Scientist: The target is a bacterial ArsC family reductase. The site covers the end of a helix, the loop after it, and a stretch near the C-terminus.

The target sequence is: MAITLYGIKNCDTIKKARKWLDEAGIDYRFHDHRADGLNPDDLDSWLAKLGWEALLNSRGTTFRALPDEAKQGLDTAKARALLLENPAMIKRPLLDRDGELTLGFKADHYQSLFSR

The starting binder, an antibody Fv, is: VH: QITLKESGPTLVKPTQTLTLTCSFSGFSLSINLLVVGWIRQPPGKALEWLALIRQFNETYHTTSLKTRLTISKDTSKNQVVLTMTNMDPVDTATYYCARARTSNGKSIFTMYIWGQGTTVTVSS VL: ELVLTQPPSVSAAPGQKVTISCSGSSSMSAENYVSWYQQLPGTAPKLLIYDNDERESGIPDRFSGSKSGTSATLGITGLQTGDEADYYCGTWDTILNTFVFGGGTELTVL

Structure prediction before any mutation:
Amino acid sequence: MAITLYGIKNCDTIKKARKWLDEAGIDYRFHDHRADGLNPDDLDSWLAKLGWEALLNSRGTTFRALPDEAKQGLDTAKARALLLENPAMIKRPLLDRDGELTLGFKADHYQSLFSR
Amino acid sequence: QITLKESGPTLVKPTQTLTLTCSFSGFSLSINLLVVGWIRQPPGKALEWLALIRQFNETYHTTSLKTRLTISKDTSKNQVVLTMTNMDPVDTATYYCARARTSNGKSIFTMYIWGQGTTVTVSS
Amino acid sequence: ELVLTQPPSVSAAPGQKVTISCSGSSSMSAENYVSWYQQLPGTAPKLLIYDNDERESGIPDRFSGSKSGTSATLGITGLQTGDEADYYCGTWDTILNTFVFGGGTELTVL
């Protein structure tokens, strides 16, 4: 099973997720959007599976700093453009388990995922 | 948080097989997700790592004792079991189980949370 | 086979600083992360430091770890009489897939 955790290395929720995975003895690859870049094909796959409303963090400072015109009339195409330019607006962590995607981290949710 | 406790006989005769169990409390994880190792310490001597079991029953053993050690998970009893065959007086030690963790998603292990230990004496 | 060597004993006065070395054999590499364990008299070992320099939860910051080349060091500042213990380094041998401990170091606070 191929497991990848996506996010930003120094984010608190990323640190919590990685701590949980390491304490559970799970082998995984960490992908840092800033250090490793954002693959547009991966983003397109995530948008197709999750939808842009789920994937876009509209409550963070990066999104709130955008011009009002950029925030109006959001759809998949407009969100895709915003996320390519600002990967920090991708909700994190994003866990990929052989194509099964999970957004966010809660310990009891991860336990359920990895106990199956 | 999680607590580990070793149990088993305190006295074993030479040539007998030792069976030790590690029990877990205070945790919500499935035992299948626990990585568990066994360590021993003869009186007044250094720690000696023995074996480790991870998810999907993948196991590792110290090279010198590999043929004498078996480690397994008993999911029905929520326990990890160590057996050691052909016991000898030199095997007299305190035996610890410990929860282990990986390092940054790599199969590189650290003995993270330890049980209190159980003392086993091997004498005729 | 990977071997970890520690001094048998070290000592220092209360309030002072001490370091405990852990020298790895020549096969030790950047892939061998070092952990440190404290064993107080009559008790089970306790993890202090993992991944060379990361403190375990609840460990005071006067305990620190480092690694350079094949050597690792545990540093303890502000020594207290309660720090008298045996200290072990350990690492995972990525070639043999086994864990190894050093021989241990007895710390005396005088």

Colleague: Every structure and binding change here is computed from modelled interfaces, and none is measured. H: and L: mark the binder's heavy and light chains, and unprefixed residues belong to the target. Numbering runs sequentially along each chain. Each step edits the baseline, the best design so far.

Scientist: H:Val35 lightly touches Ala24 and Gly25. Could you tell me if H:p.Val35Ala makes this a weaker binder?

Colleague: Yes, it is predicted to be much weaker, so valine stays. Alanine grazes the same residues, so the contacts don't explain the loss. Valine may help support the binding loops.

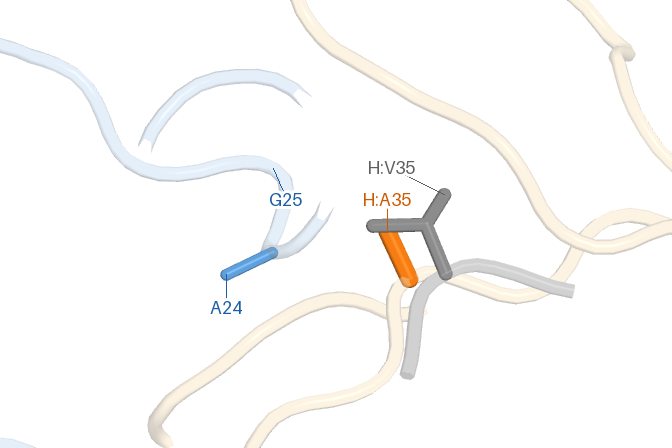
H:p.Val35Ala beside Ala24 and Gly25, with the old side chain gray, the new one orange and target residues blue. The close-ups each come from a single predicted structure, whose polar contacts are dashed; only those that persist from model to model count as bonds in the text.

Scientist: H:Arg54 hydrogen-bonds to the Gly25 backbone and forms a salt bridge with Asp27. What consequence does H:p.Arg54Thr have?

Colleague: Predicted binding becomes far weaker, and the baseline stands. No reliable bound arrangement emerges. A short, neutral threonine probably cannot replace a long side chain that brings positive charge to Asp27.

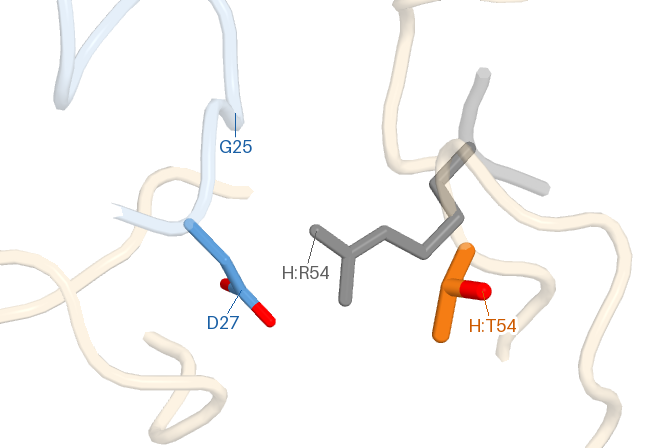
H:p.Arg54Thr with Gly25 and Asp27.

Scientist: H:Thr102 hydrogen-bonds to the Asp22 backbone through both backbone and side chain, and rests against Gly25. Does binding rise after H:p.Thr102Ser?

Colleague: Yes, it rises in the prediction, and this becomes the baseline. Serine keeps the hydrogen bonds but gives up the Gly25 packing. Shedding a methyl group may let the loop settle more comfortably.

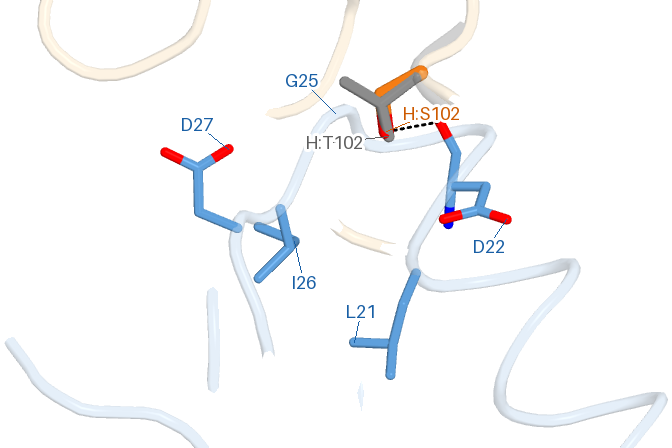
H:p.Thr102Ser with Asp22, Gly25 and their neighbours.

Scientist: Now H:Arg101 lies against Asp22, H:Ser102 bonds to its backbone, H:Lys106 grazes Asp27, and H:Ser107 hydrogen-bonds to Asp27. Does H:p.Arg101Asn + H:p.Ser102Arg + H:p.Lys106Gln + H:p.Ser107Asn raise, lower or preserve binding?

Colleague: It lowers predicted binding sharply, so none is kept. The complex is too uncertain to assign contacts. The edits may disrupt how CDR-H3, the third heavy-chain binding loop, fits the site, but this step cannot separate their effects.

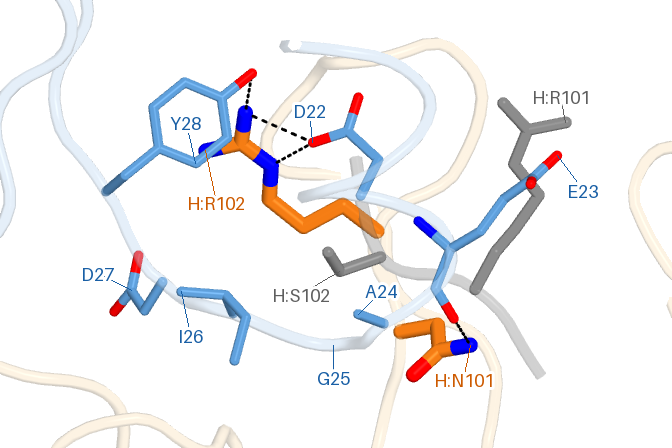
H:p.Ser102Arg + H:p.Arg101Asn with the target stretch from Asp22 to Tyr28.

Scientist: H:Ser30 brushes Gln111 and Ser115, H:Asn32 has no steady partner, H:Arg54 holds Gly25 and Asp27, and H:Gln55 skims Ala24, Gly25 and Ile26. I wonder whether H:p.Ser30Pro + H:p.Asn32Asp + H:p.Arg54Lys + H:p.Gln55Ile makes a weaker binder.

Colleague: It is predicted to be stronger, in fact, and all four enter the baseline. Proline packs against Gln111, aspartate grazes Arg116, lysine keeps arginine's interactions, and isoleucine sits against Ile26. Elsewhere, H:Arg101 gains packing with Glu23, while H:Tyr112 loses a hydrogen bond to it. Added nonpolar contact plausibly helps, though this step isolates no single edit.

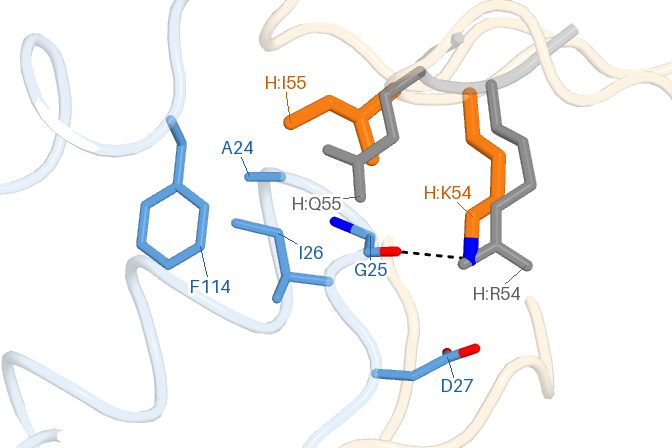
H:p.Gln55Ile + H:p.Arg54Lys with Gly25, Ile26, Asp27 and Phe114.

Scientist: H:Asn104 hydrogen-bonds to Arg18 and, through its backbone, to Asp22. What does H:p.Asn104Gln do to binding?

Colleague: Predicted binding is essentially unchanged, so asparagine stays. Glutamine keeps the backbone bond and loses the one to Arg18, which suggests that the Arg18 bond adds little.

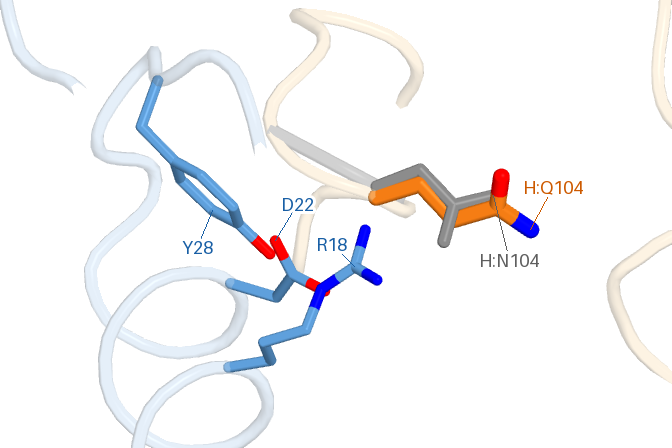
H:p.Asn104Gln with Arg18, Asp22 and Tyr28.

Scientist: H:Lys54 holds Gly25 and Asp27, H:Ile55 meets Ile26, H:Phe56 has no stable contact, and the H:Gly105 backbone bonds to Asp22 and Tyr28. Does binding rise after H:p.Lys54Asn + H:p.Ile55Thr + H:p.Phe56Gln + H:p.Gly105Ser?

Colleague: No, it is predicted to fall steeply, and the baseline holds. The binder cannot be placed with confidence. Lost charge, reduced nonpolar packing and crowding at the glycine could each contribute.

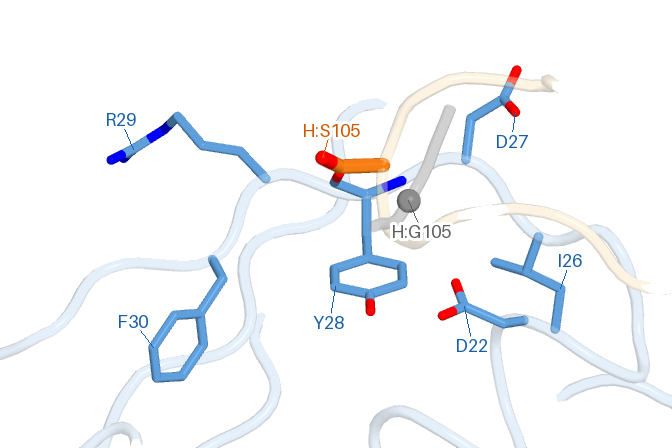
H:p.Gly105Ser overlaid on the earlier design's pose, with Asp22, Asp27 and Tyr28.

Scientist: H:Ser102 hydrogen-bonds to the Asp22 backbone. Does H:p.Ser102Arg alone raise, lower or preserve binding?

Colleague: It greatly lowers computed binding, so serine remains. Arginine keeps the backbone-to-backbone bond, adds bonds to the Gly25 and Ile26 backbones, and lies along Gly25, Ile26 and Asp27. However, Asp27 loses its salt bridge to H:Lys54 and its hydrogen bond to H:Ser107. The bulky newcomer seems to displace interactions worth more than those it adds.

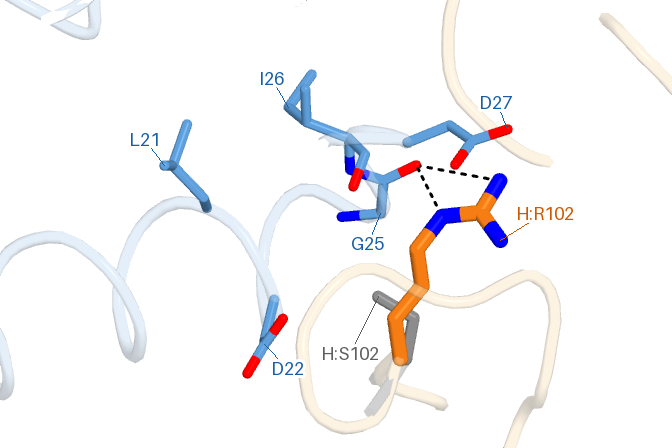
H:p.Ser102Arg with Asp22, Gly25, Ile26 and Asp27.

Scientist: In this baseline H:Val35 sits against Ala24. Might H:p.Val35Tyr make the binder weaker?

Colleague: Yes, far weaker by prediction, and the edit is dropped. No dependable complex emerges. The ring is probably too large, and since alanine also fares badly, the position appears to need something near valine's size.

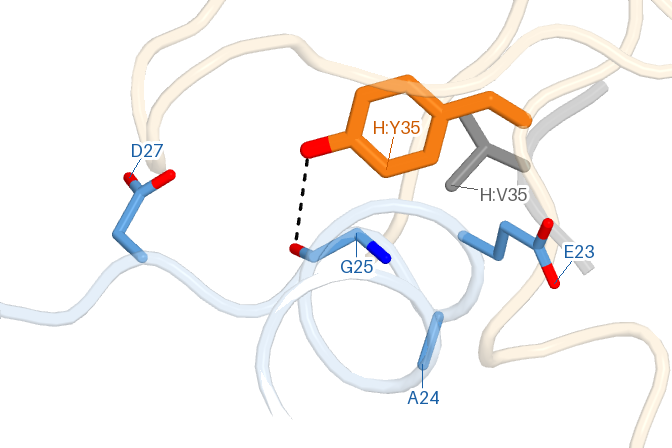
H:p.Val35Tyr with Glu23, Ala24, Gly25 and Asp27.

Scientist: H:Tyr112 leans on Glu23. What consequence does H:p.Tyr112His have?

Colleague: Modelled binding becomes much weaker, so tyrosine stays. Histidine makes no lasting target contact, and H:Asn104 loses its bond to Arg18. Since that bond appears dispensable, the likelier cause is that the smaller ring fails to cover Glu23.

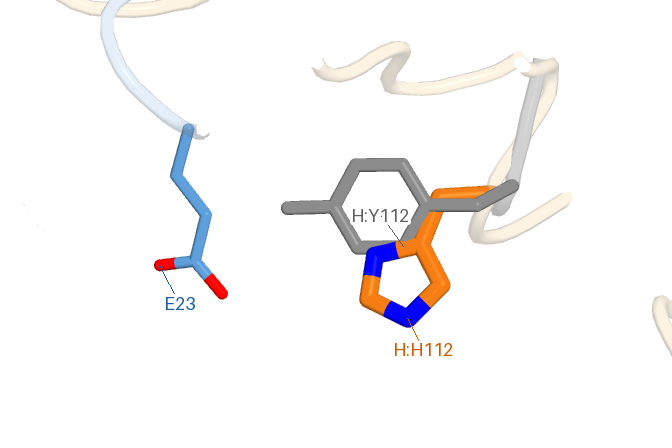
H:p.Tyr112His with Glu23.

Scientist: H:Lys54 bonds to the Gly25 backbone and pairs with Asp27. Does binding rise after H:p.Lys54Thr?

Colleague: No, predicted binding drops sharply, and lysine is retained. As when threonine replaces arginine here, there is no trustworthy pose. Both results point to a need for reach and positive charge.

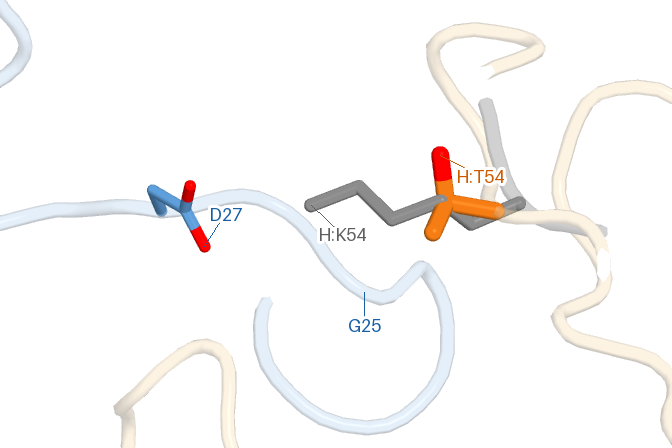
H:p.Lys54Thr overlaid on the earlier design's pose, with Gly25 and Asp27.

Scientist: H:Asp32 grazes Arg116, H:Ile55 rests on Ile26, H:Asn104 bonds to Arg18 and Asp22, and H:Gly105 to Asp22 and Tyr28. Does H:p.Asp32Thr + H:p.Ile55Val + H:p.Asn104Leu + H:p.Gly105Ser raise, lower or preserve binding?

Colleague: It lowers expected binding a great deal, leaving the baseline in place. The new contacts cannot be read reliably. The glycine edit is a suspect, since it also appears in another losing combination, but it is not isolated.

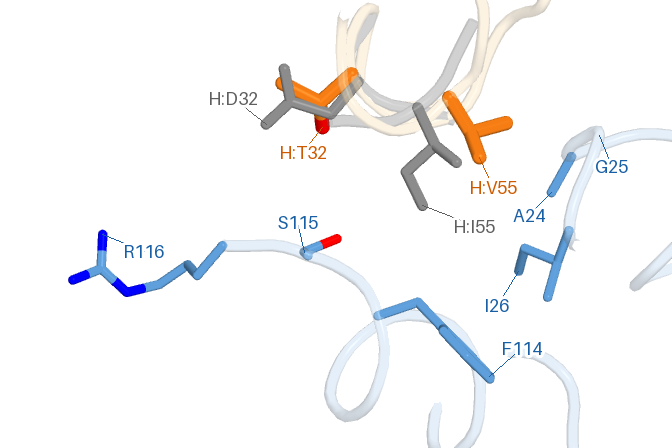
H:p.Ile55Val + H:p.Asp32Thr overlaid on the earlier design's pose, with Ile26, Phe114 and Arg116.

Scientist: H:Arg101 packs against Glu23. Could you tell me if H:p.Arg101Gly weakens the binder?

Colleague: Yes, it is predicted to be much weaker, so arginine stays. The variant has no convincing bound position. Glycine removes a long, positive side chain beside an acidic patch and may also make the loop too flexible.

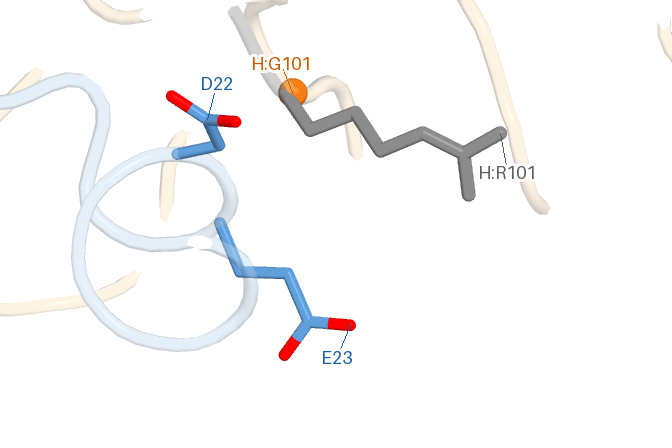
H:p.Arg101Gly with Asp22 and Glu23.

Scientist: H:Pro30 rests on Gln111, H:Asp32 brushes Arg116, H:Lys54 holds Gly25 and Asp27, and H:Ile55 meets Ile26. What follows from H:p.Pro30Ser + H:p.Asp32Asn + H:p.Lys54Arg + H:p.Ile55Leu?

Colleague: Predicted binding is about the same, so the baseline is kept. Serine only grazes Gln111, asparagine has no steady contact, and arginine takes over lysine's interactions. Leucine lightly touches Ala24, Ile26 and Phe114, while H:Leu29 gains packing against Gln111. Three of these edits restore starting residues, so the variant differs from the previous baseline only by leucine in place of H:Gln55. That suggests a nonpolar residue there accounts for much of the earlier four-edit gain.

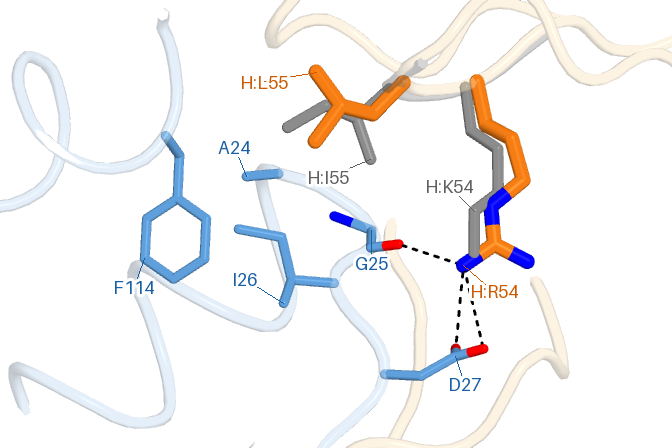
H:p.Ile55Leu + H:p.Lys54Arg with Ala24, Ile26, Asp27 and Phe114.

Scientist: The H:Gly105 backbone hydrogen-bonds to Asp22 and to the Tyr28 backbone. Does binding rise after H:p.Gly105Asp?

Colleague: No, it falls heavily in the prediction, and glycine stays. No well-defined complex results. Aspartate probably crowds a close backbone approach while bringing negative charge near Asp22 and Asp27.

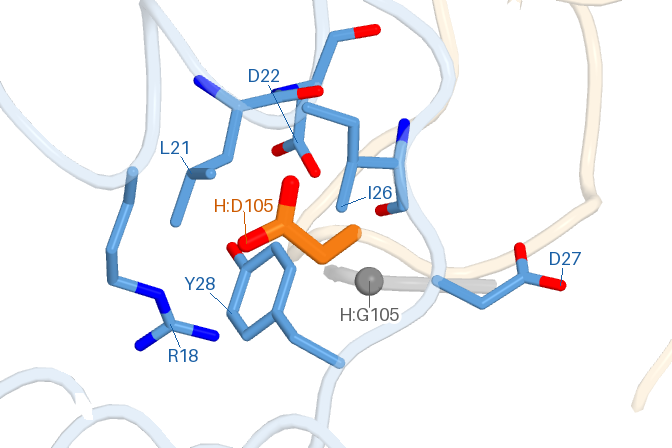
H:p.Gly105Asp overlaid on the earlier design's pose, with Asp22, Asp27 and Tyr28.

Scientist: Starting from those same glycine bonds to Asp22 and Tyr28, does H:p.Gly105Thr raise, lower or preserve binding?

Colleague: It lowers predicted binding greatly and is not kept. Threonine packs against Tyr28 and bonds to its backbone, but glycine's own backbone bonds are gone. H:Asn104 also loses its bonds to Arg18 and Asp22, although H:Tyr112 gains one to Glu23. Because a neutral residue also hurts, the problem is probably space or backbone shape as well as any charge effect.

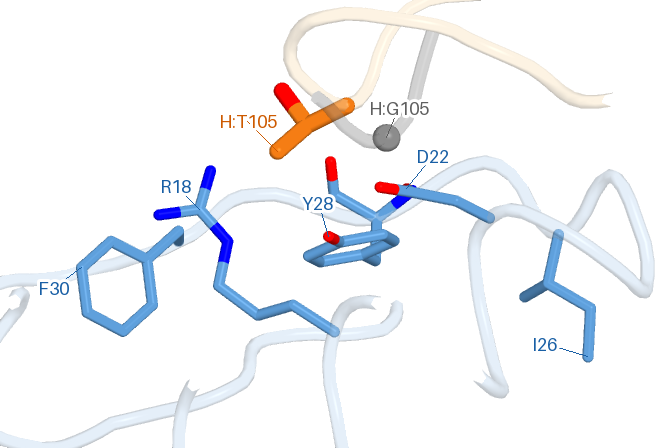
H:p.Gly105Thr with Arg18, Asp22 and Tyr28.

Scientist: H:Pro30 sits on Gln111, H:Phe56 lacks a steady partner, H:Ala100 skims Glu23, and H:Ser102 bonds to Asp22. I wonder whether H:p.Pro30Met + H:p.Phe56Val + H:p.Ala100Val + H:p.Ser102Phe makes a weaker binder.

Colleague: Yes, a far weaker one is predicted, so the baseline stands. Its placement on the target is uncertain. Phenylalanine may crowd the space around H:Ser102, as arginine seems to, but the other edits could share responsibility.

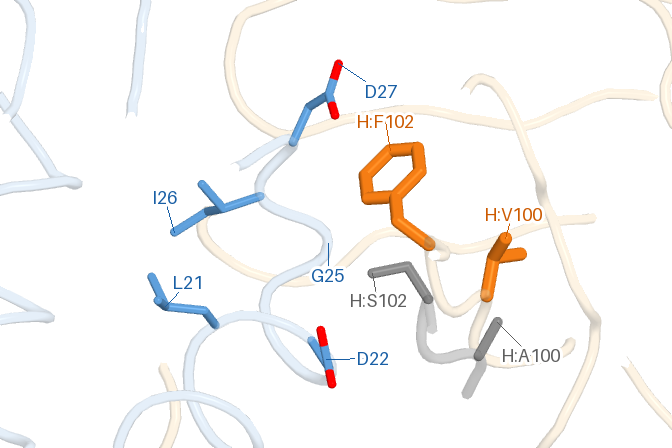
H:p.Ser102Phe + H:p.Ala100Val with Asp22, Gly25, Ile26 and Asp27.

Scientist: Which design comes out best overall?

Colleague: The one carrying H:p.Ser30Pro + H:p.Asn32Asp + H:p.Arg54Lys + H:p.Gln55Ile + H:p.Thr102Ser. It is predicted to bind far better than the start, with a confidently modelled interface.

Its sequence is: VH: QITLKESGPTLVKPTQTLTLTCSFSGFSLPIDLLVVGWIRQPPGKALEWLALIKIFNETYHTTSLKTRLTISKDTSKNQVVLTMTNMDPVDTATYYCARARSSNGKSIFTMYIWGQGTTVTVSS VL: ELVLTQPPSVSAAPGQKVTISCSGSSSMSAENYVSWYQQLPGTAPKLLIYDNDERESGIPDRFSGSKSGTSATLGITGLQTGDEADYYCGTWDTILNTFVFGGGTELTVL

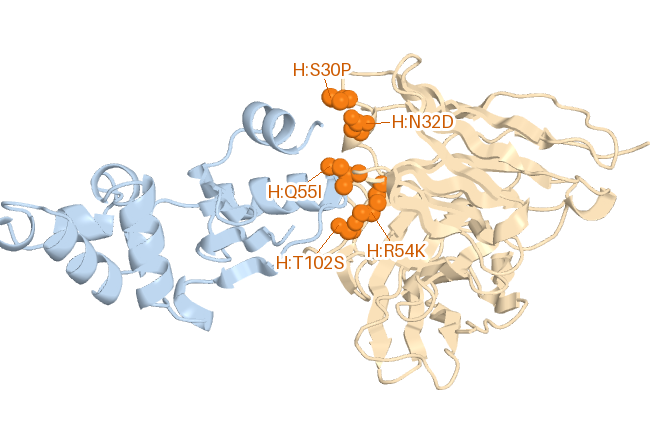
The whole final complex, with the target pale blue, the binder pale orange and side chains that differ from the start as orange spheres.

Scientist: What does this target want from a binder?

Colleague: The predictions favor a heavy chain that follows the exposed backbone from Asp22 to Tyr28 and complements the acidic side chains there. Asp27 wants a long, positive partner, H:Lys54 or arginine, and also takes a hydrogen bond from H:Ser107. Glu23 is covered by H:Arg101 and H:Tyr112 and forms a salt bridge with H:Arg99, which no step tests.

Where the backbones meet, the predictions favor small residues, H:Ser102 and H:Gly105, while H:Asn104 tolerates glutamine. They also favor medium-sized nonpolar side chains: H:Val35 against Ala24, and H:Ile55 or leucine near Ile26. At the edge, the untested H:Leu33 rests on Trp20 and Gln111, and H:Pro30 and H:Asp32 appear replaceable.

They argue against shortening and neutralizing H:Lys54, trimming H:Arg101 or H:Tyr112, resizing H:Val35, adding bulk at H:Ser102, or giving H:Gly105 a side chain. Here, new contacts appear to be a poor trade when they displace the existing bonds to Asp22 and Asp27.